The target is a (S)-ureidoglycine aminohydrolase cupin domain-containing protein from Alphaproteobacteria.

Target sequence: MDALYFYDVTKLGTPEPGAPVPDRVVEGAPTNKTWEIEVTPDGSVSTGIWEVQGGAWRVVKETWEFCTIIEGESELIEDGKEPRRITVGDSFIMRPGHSYIWRVITPTKKIYVIREDV

Starting nanobody binder, numbered sequentially: QLQLVESGGGLVQAGGSLRLSCTASGFTRYMGWFRQGPGKEREFVASISRSGRYTYYADSVKGRFTISRDNAKNTLYLQMNSLKSEDTAVYYCATGNAPDVLTVTEEYYPYWGKGTRVTVSS

The structures and binding changes described here are computed predictions, not measurements.

Does tyrosine in place of the nanobody's Ser51 make it a weaker binder?

Prediction: No, binding is about the same, and serine stays. Serine hydrogen-bonds to target Glu62. Tyrosine instead rests against target Glu62 and Asp117, hydrogen-bonding to Glu116 and the Asp117 backbone, but the extra reach brings no clear benefit.

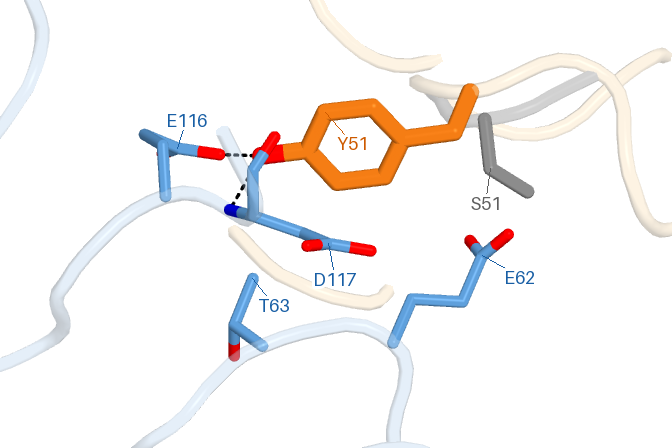
Tyrosine (orange) in place of Ser51 (gray), with target Glu62, Glu116 and Asp117 in blue. In every panel, a dashed line is a polar contact in that particular model; only those that persist from model to model count as bonds in the text.

With tyrosine in place of Gly96, does the nanobody bind more or less avidly?

Prediction: Less avidly, it seems. Glycine only grazes target Glu16. The tyrosine design cannot be placed reliably on the target, so contacts offer no explanation.

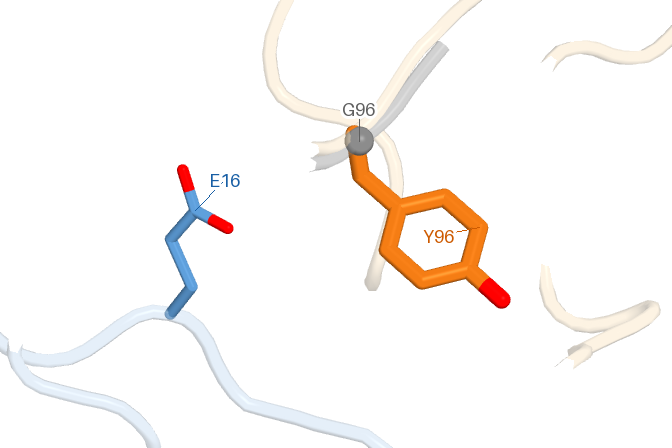
Tyrosine in place of Gly96, with target Glu16.

Does isoleucine in place of Pro99 compromise recognition of the target?

Prediction: No, recognition improves greatly, and this becomes the working design. Isoleucine keeps proline's contacts with target Thr34, Tyr112 and Ile114, adds Trp50, and makes backbone hydrogen bonds to Thr34 and Trp50. Unlike proline, it has a backbone NH to donate. That and fuller hydrophobic packing probably outweigh the lost salt bridge between binder Asp100 and target Lys61.

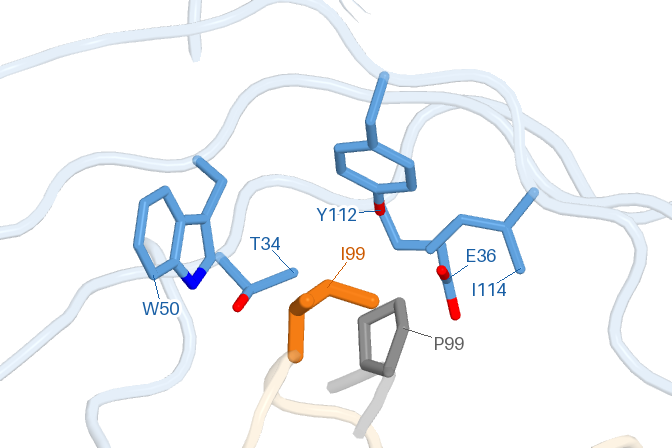
Isoleucine in place of Pro99, with target Thr34, Trp50, Tyr112 and Ile114.

Could you tell me whether tyrosine in place of Ala98 improves affinity?

Prediction: No, affinity drops sharply. Alanine's backbone hydrogen-bonds to target Glu16, whereas tyrosine lies against target Thr34, Trp50 and Tyr112, the patch binder Ile99 uses. The nanobody shifts, perhaps to fit the ring, and its Arg29 and Arg50 lose their respective salt bridges to target Glu116 and Asp117.

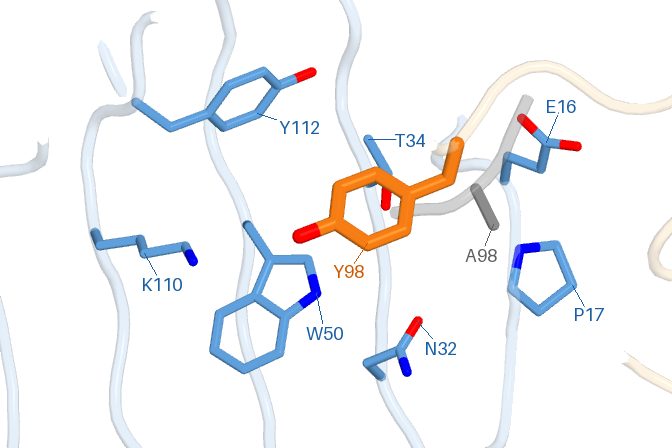
Tyrosine in place of Ala98, with target Glu16, Thr34, Trp50 and Tyr112.

Does serine in place of Tyr54 favour binding or disfavour it?

Prediction: It favours binding, and the swap joins the working design. Tyrosine leans on target Val60 and Glu62, while serine hydrogen-bonds to target Arg24 and Glu62. A small hydroxyl side chain, able to both donate and accept hydrogen bonds, seems well suited to these opposite charges.

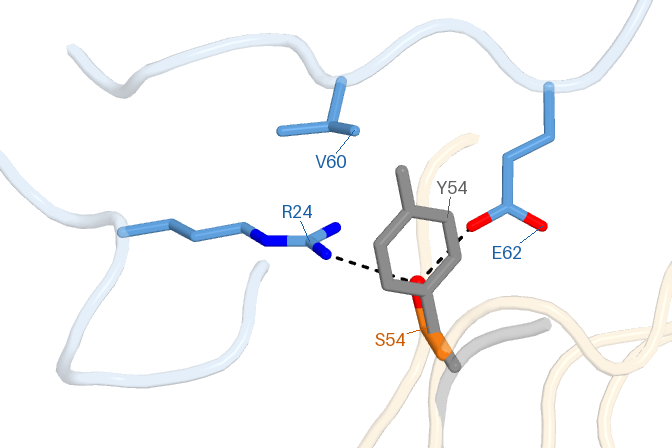
Serine in place of Tyr54, with target Arg24, Val60 and Glu62.

What verdict would you give tyrosine in place of Arg29?

Prediction: Very unfavourable; binding falls steeply. Arginine forms salt bridges with target Glu36 and Glu116 and a hydrogen bond to Ser46. Tyrosine merely rests against Glu116, which likely leaves this acidic patch short of a positive partner.

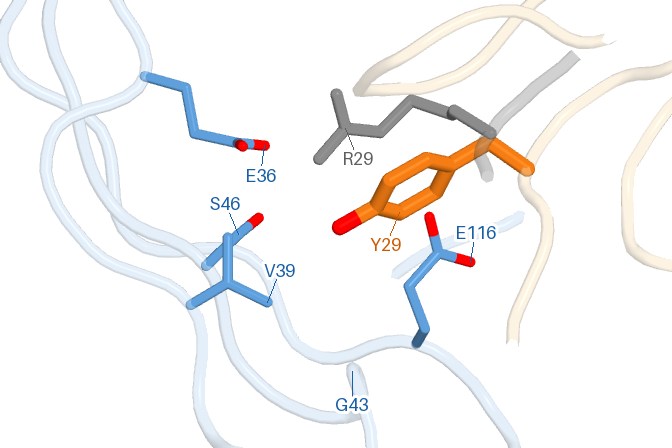
Tyrosine in place of Arg29, with target Glu36, Ser46 and Glu116.

Does arginine in place of Ser54 make the nanobody a weaker binder?

Prediction: Yes, weaker, so serine stays. The hydrogen bonds to target Arg24 and Glu62 disappear. Arginine still touches Glu62 but brings its positive charge near Arg24, and repulsion probably adds to the cost.

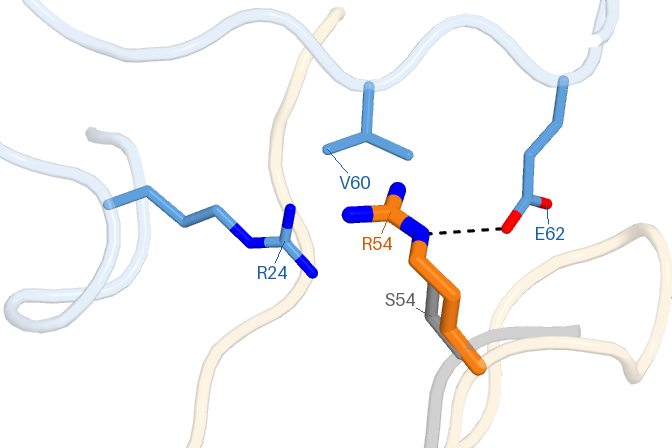
Arginine in place of Ser54, with target Arg24 and Glu62.

With tyrosine in place of Phe27, does the design bind more or less avidly?

Prediction: Less avidly, it seems. Both rings sit against target Val39 and Gly43, but tyrosine trades packing against target Glu116 for a hydrogen bond to it. That bond may not repay the cost of stripping water from the hydroxyl.

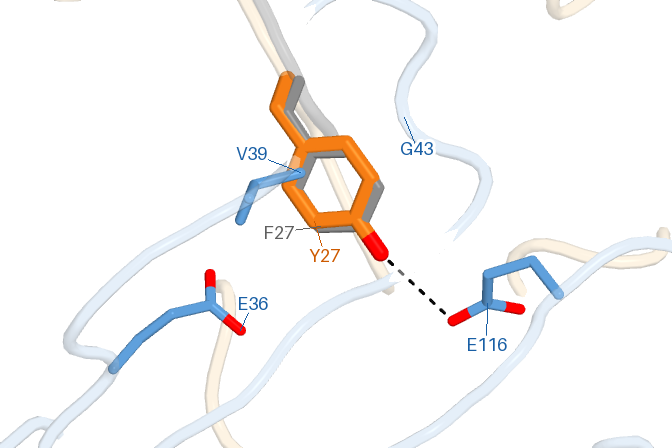
Tyrosine in place of Phe27, with target Val39, Gly43 and Glu116.

Does threonine in place of Gly96 compromise recognition?

Prediction: No, recognition is essentially unaffected, and the working design keeps glycine. Threonine turns a glancing contact with target Glu16 into a hydrogen bond, and binder Asp100 regains its salt bridge to target Lys61. The contacts do not explain why these gains bring no advantage.

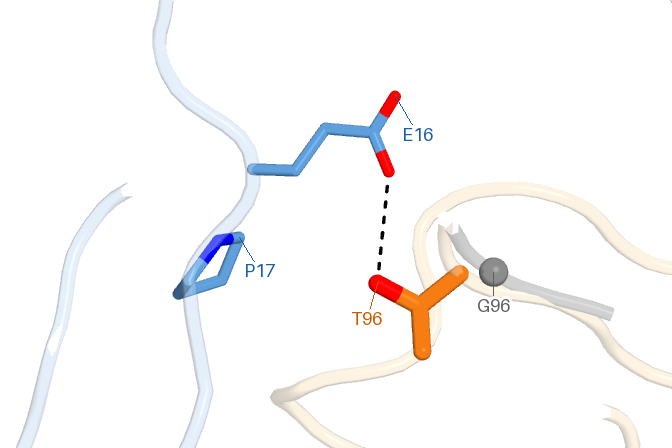
Threonine in place of Gly96, with target Glu16 and Pro17.

Would you tell me whether leucine in place of Arg29 improves affinity?

Prediction: No, affinity drops a long way. Leucine only brushes target Glu116, giving up both of arginine's salt bridges and its hydrogen bond to target Ser46. Binder Phe27 also loses contact with Glu116. An aliphatic side chain appears no better a substitute for the charge than an aromatic one.

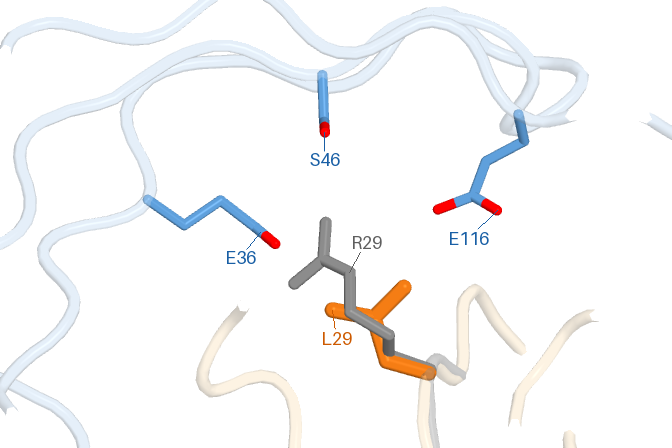
Leucine in place of Arg29, with target Glu36, Ser46 and Glu116.

Does histidine in place of the binder's Arg50 favour binding or disfavour it?

Prediction: It disfavours binding. Arginine makes a salt bridge with target Asp117, while histidine touches and hydrogen-bonds to neighbouring Glu116. Shorter and mostly uncharged at neutral pH, histidine probably cannot make up for the lost ion pair.

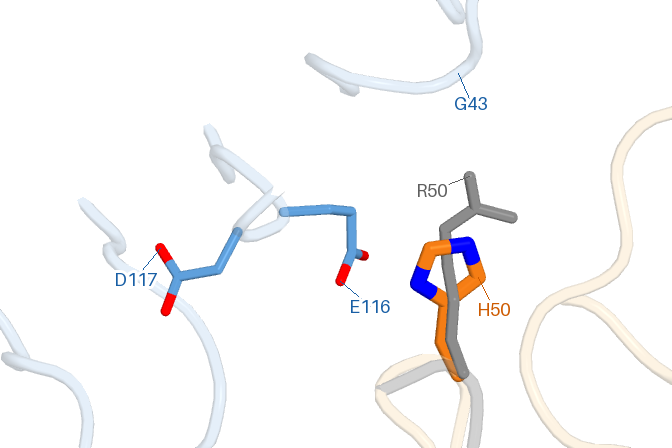
Histidine in place of Arg50, with target Glu116 and Asp117.

What verdict would you give threonine in place of Ser49?

Prediction: Neutral; binding is about flat, and serine stays. Both residues hydrogen-bond to target Glu62, and threonine adds some packing there. Its extra methyl group seems tolerated but of little use.

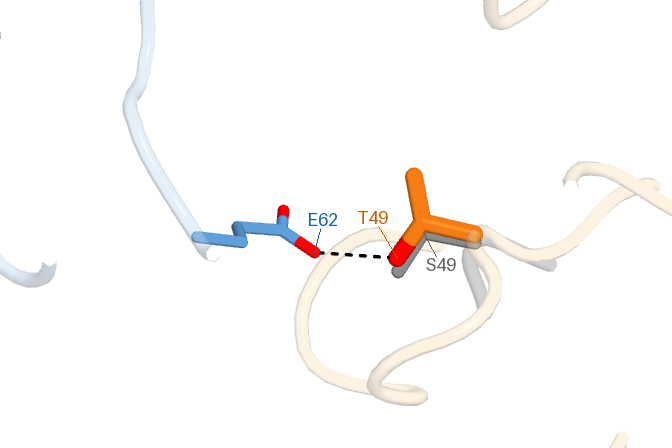
Threonine in place of Ser49, with target Glu62.

Does serine in place of Val101 make this design a weaker binder?

Prediction: No, a stronger one, and the working design takes the swap. Serine keeps valine's contact with target Gly18 and adds hydrogen bonds to target Asn32 and the Ala19 backbone. Binder Leu102 also gains a backbone-to-backbone bond with Ala19, and binder Asp100 pairs with target Lys61, though binder Ala98 loses its bond to target Glu16. The hydroxyl appears to satisfy polar groups that valine cannot.

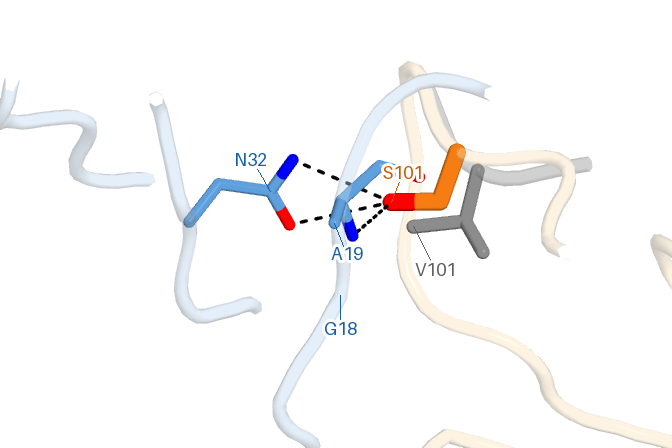
Serine in place of Val101, with target Gly18, Ala19 and Asn32.

With threonine in place of Gly96 in this new working design, is the target bound more or less avidly?

Prediction: Apparently neither; binding looks unchanged, and glycine stays. Threonine again hydrogen-bonds to target Glu16, which glycine scarcely reaches. Changes nearby may cancel out: binder Ala98 and Ile99 gain backbone hydrogen bonds, but Ile99 parts from target Ile114, and binder Asp100 loses its packing with target Trp50 and salt bridge to Lys61.

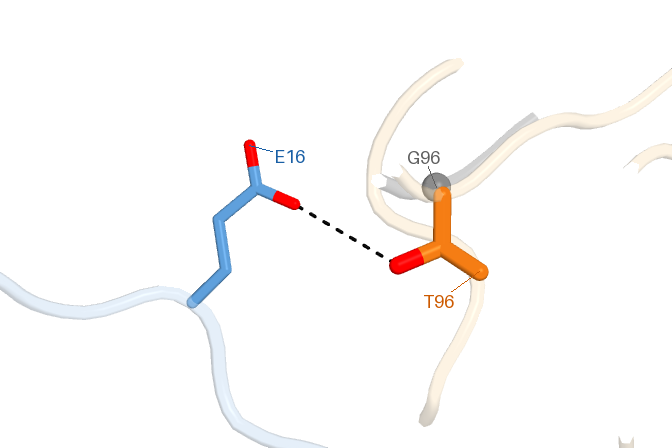
Threonine in place of Gly96, with target Glu16.

Does asparagine in place of Arg29 compromise recognition?

Prediction: Yes, recognition suffers. Where arginine engages target Glu36, Ser46 and Glu116, asparagine makes no lasting contact, and binder Arg50 loses its salt bridge to target Asp117. Polarity without arginine's length and charge seems insufficient.

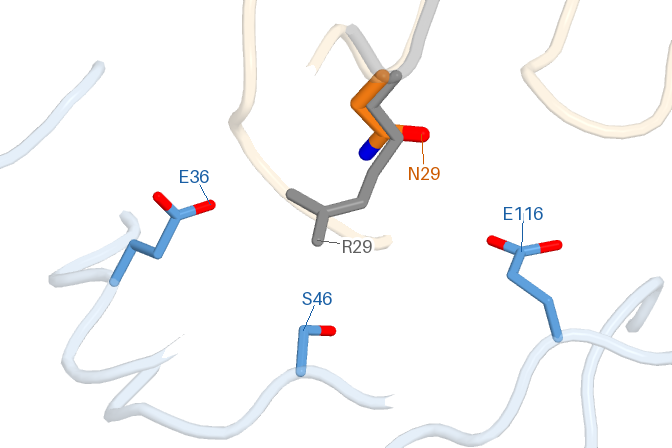
Asparagine in place of Arg29, with target Glu36, Ser46 and Glu116.

Could you say whether isoleucine in place of Ala98 improves affinity?

Prediction: No, affinity drops heavily. Alanine sits lightly among target Glu16, Pro17, Gly18, Asn32 and Thr34. Isoleucine packs against the first three, but binder Phe27, Arg50 and Arg53 lose contacts with target Glu116, Asp117 and Glu62, respectively. As with tyrosine, bulk here seems to unsettle other parts of the interface.

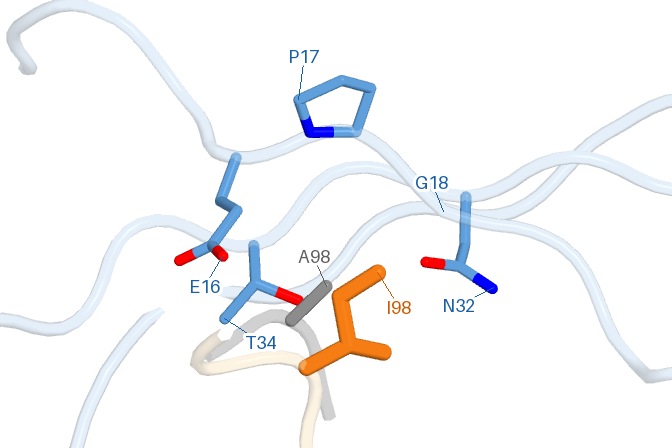
Isoleucine in place of Ala98, with target Glu16, Pro17 and Gly18.

Does leucine in place of Tyr30 favour binding or disfavour it?

Prediction: It strongly disfavours binding. Tyrosine only skims target Pro17 and leucine has no stable contact, a difference too small to explain the result. However, the nanobody shifts, its Phe27 losing target Val39 and Glu116 and its Arg29 losing target Ser46. Tyr30 may help hold these neighbours in position.

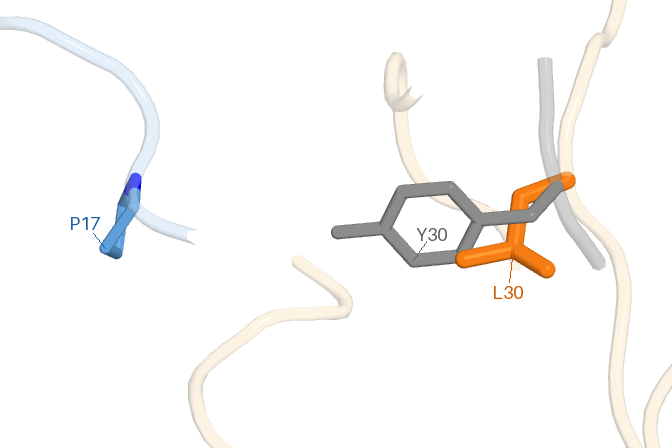
Leucine in place of Tyr30, with target Pro17.

Which design comes out best overall?

Prediction: The one with isoleucine in place of Pro99, serine in place of Tyr54 and serine in place of Val101. It is expected to bind far better than the starting nanobody, and its interface is modelled with confidence.

Final sequence: QLQLVESGGGLVQAGGSLRLSCTASGFTRYMGWFRQGPGKEREFVASISRSGRSTYYADSVKGRFTISRDNAKNTLYLQMNSLKSEDTAVYYCATGNAIDSLTVTEEYYPYWGKGTRVTVSS

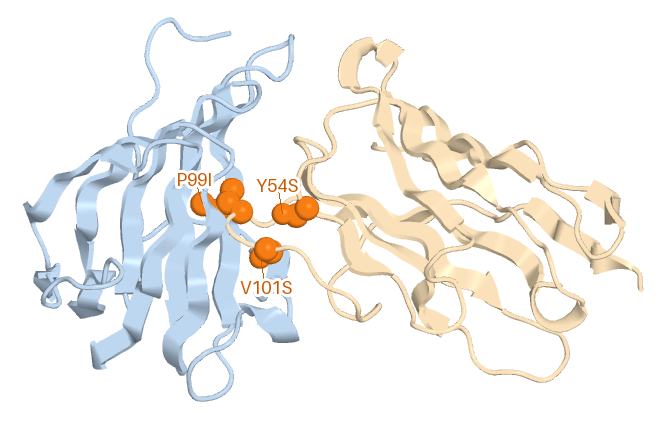
The whole final complex, with the target pale blue, the binder pale orange and the side chains that differ from the start as orange spheres.

What does this target want from a binder?

The predictions favour a hydrophobic side chain with a free backbone NH at binder position 99, where isoleucine meets target Thr34, Trp50, Tyr112 and Ile114. They favour long, positive arginines at binder positions 29 and 50, facing target Glu36, Glu116 and Asp117. Small hydroxyl side chains suit binder position 54, between target Arg24 and Glu62, and position 101, beside target Ala19 and Asn32.

They also favour keeping the binder's Phe27 for packing, Tyr30 for its apparent supporting role and Ala98 for its small size. The swaps to avoid are those that remove either arginine's charge, add bulk at 98, or put tyrosine at 27 or 96, leucine at 30 or arginine at 54. Extra contacts alone, as at binder positions 49, 51 and 96, do not ensure stronger predicted binding.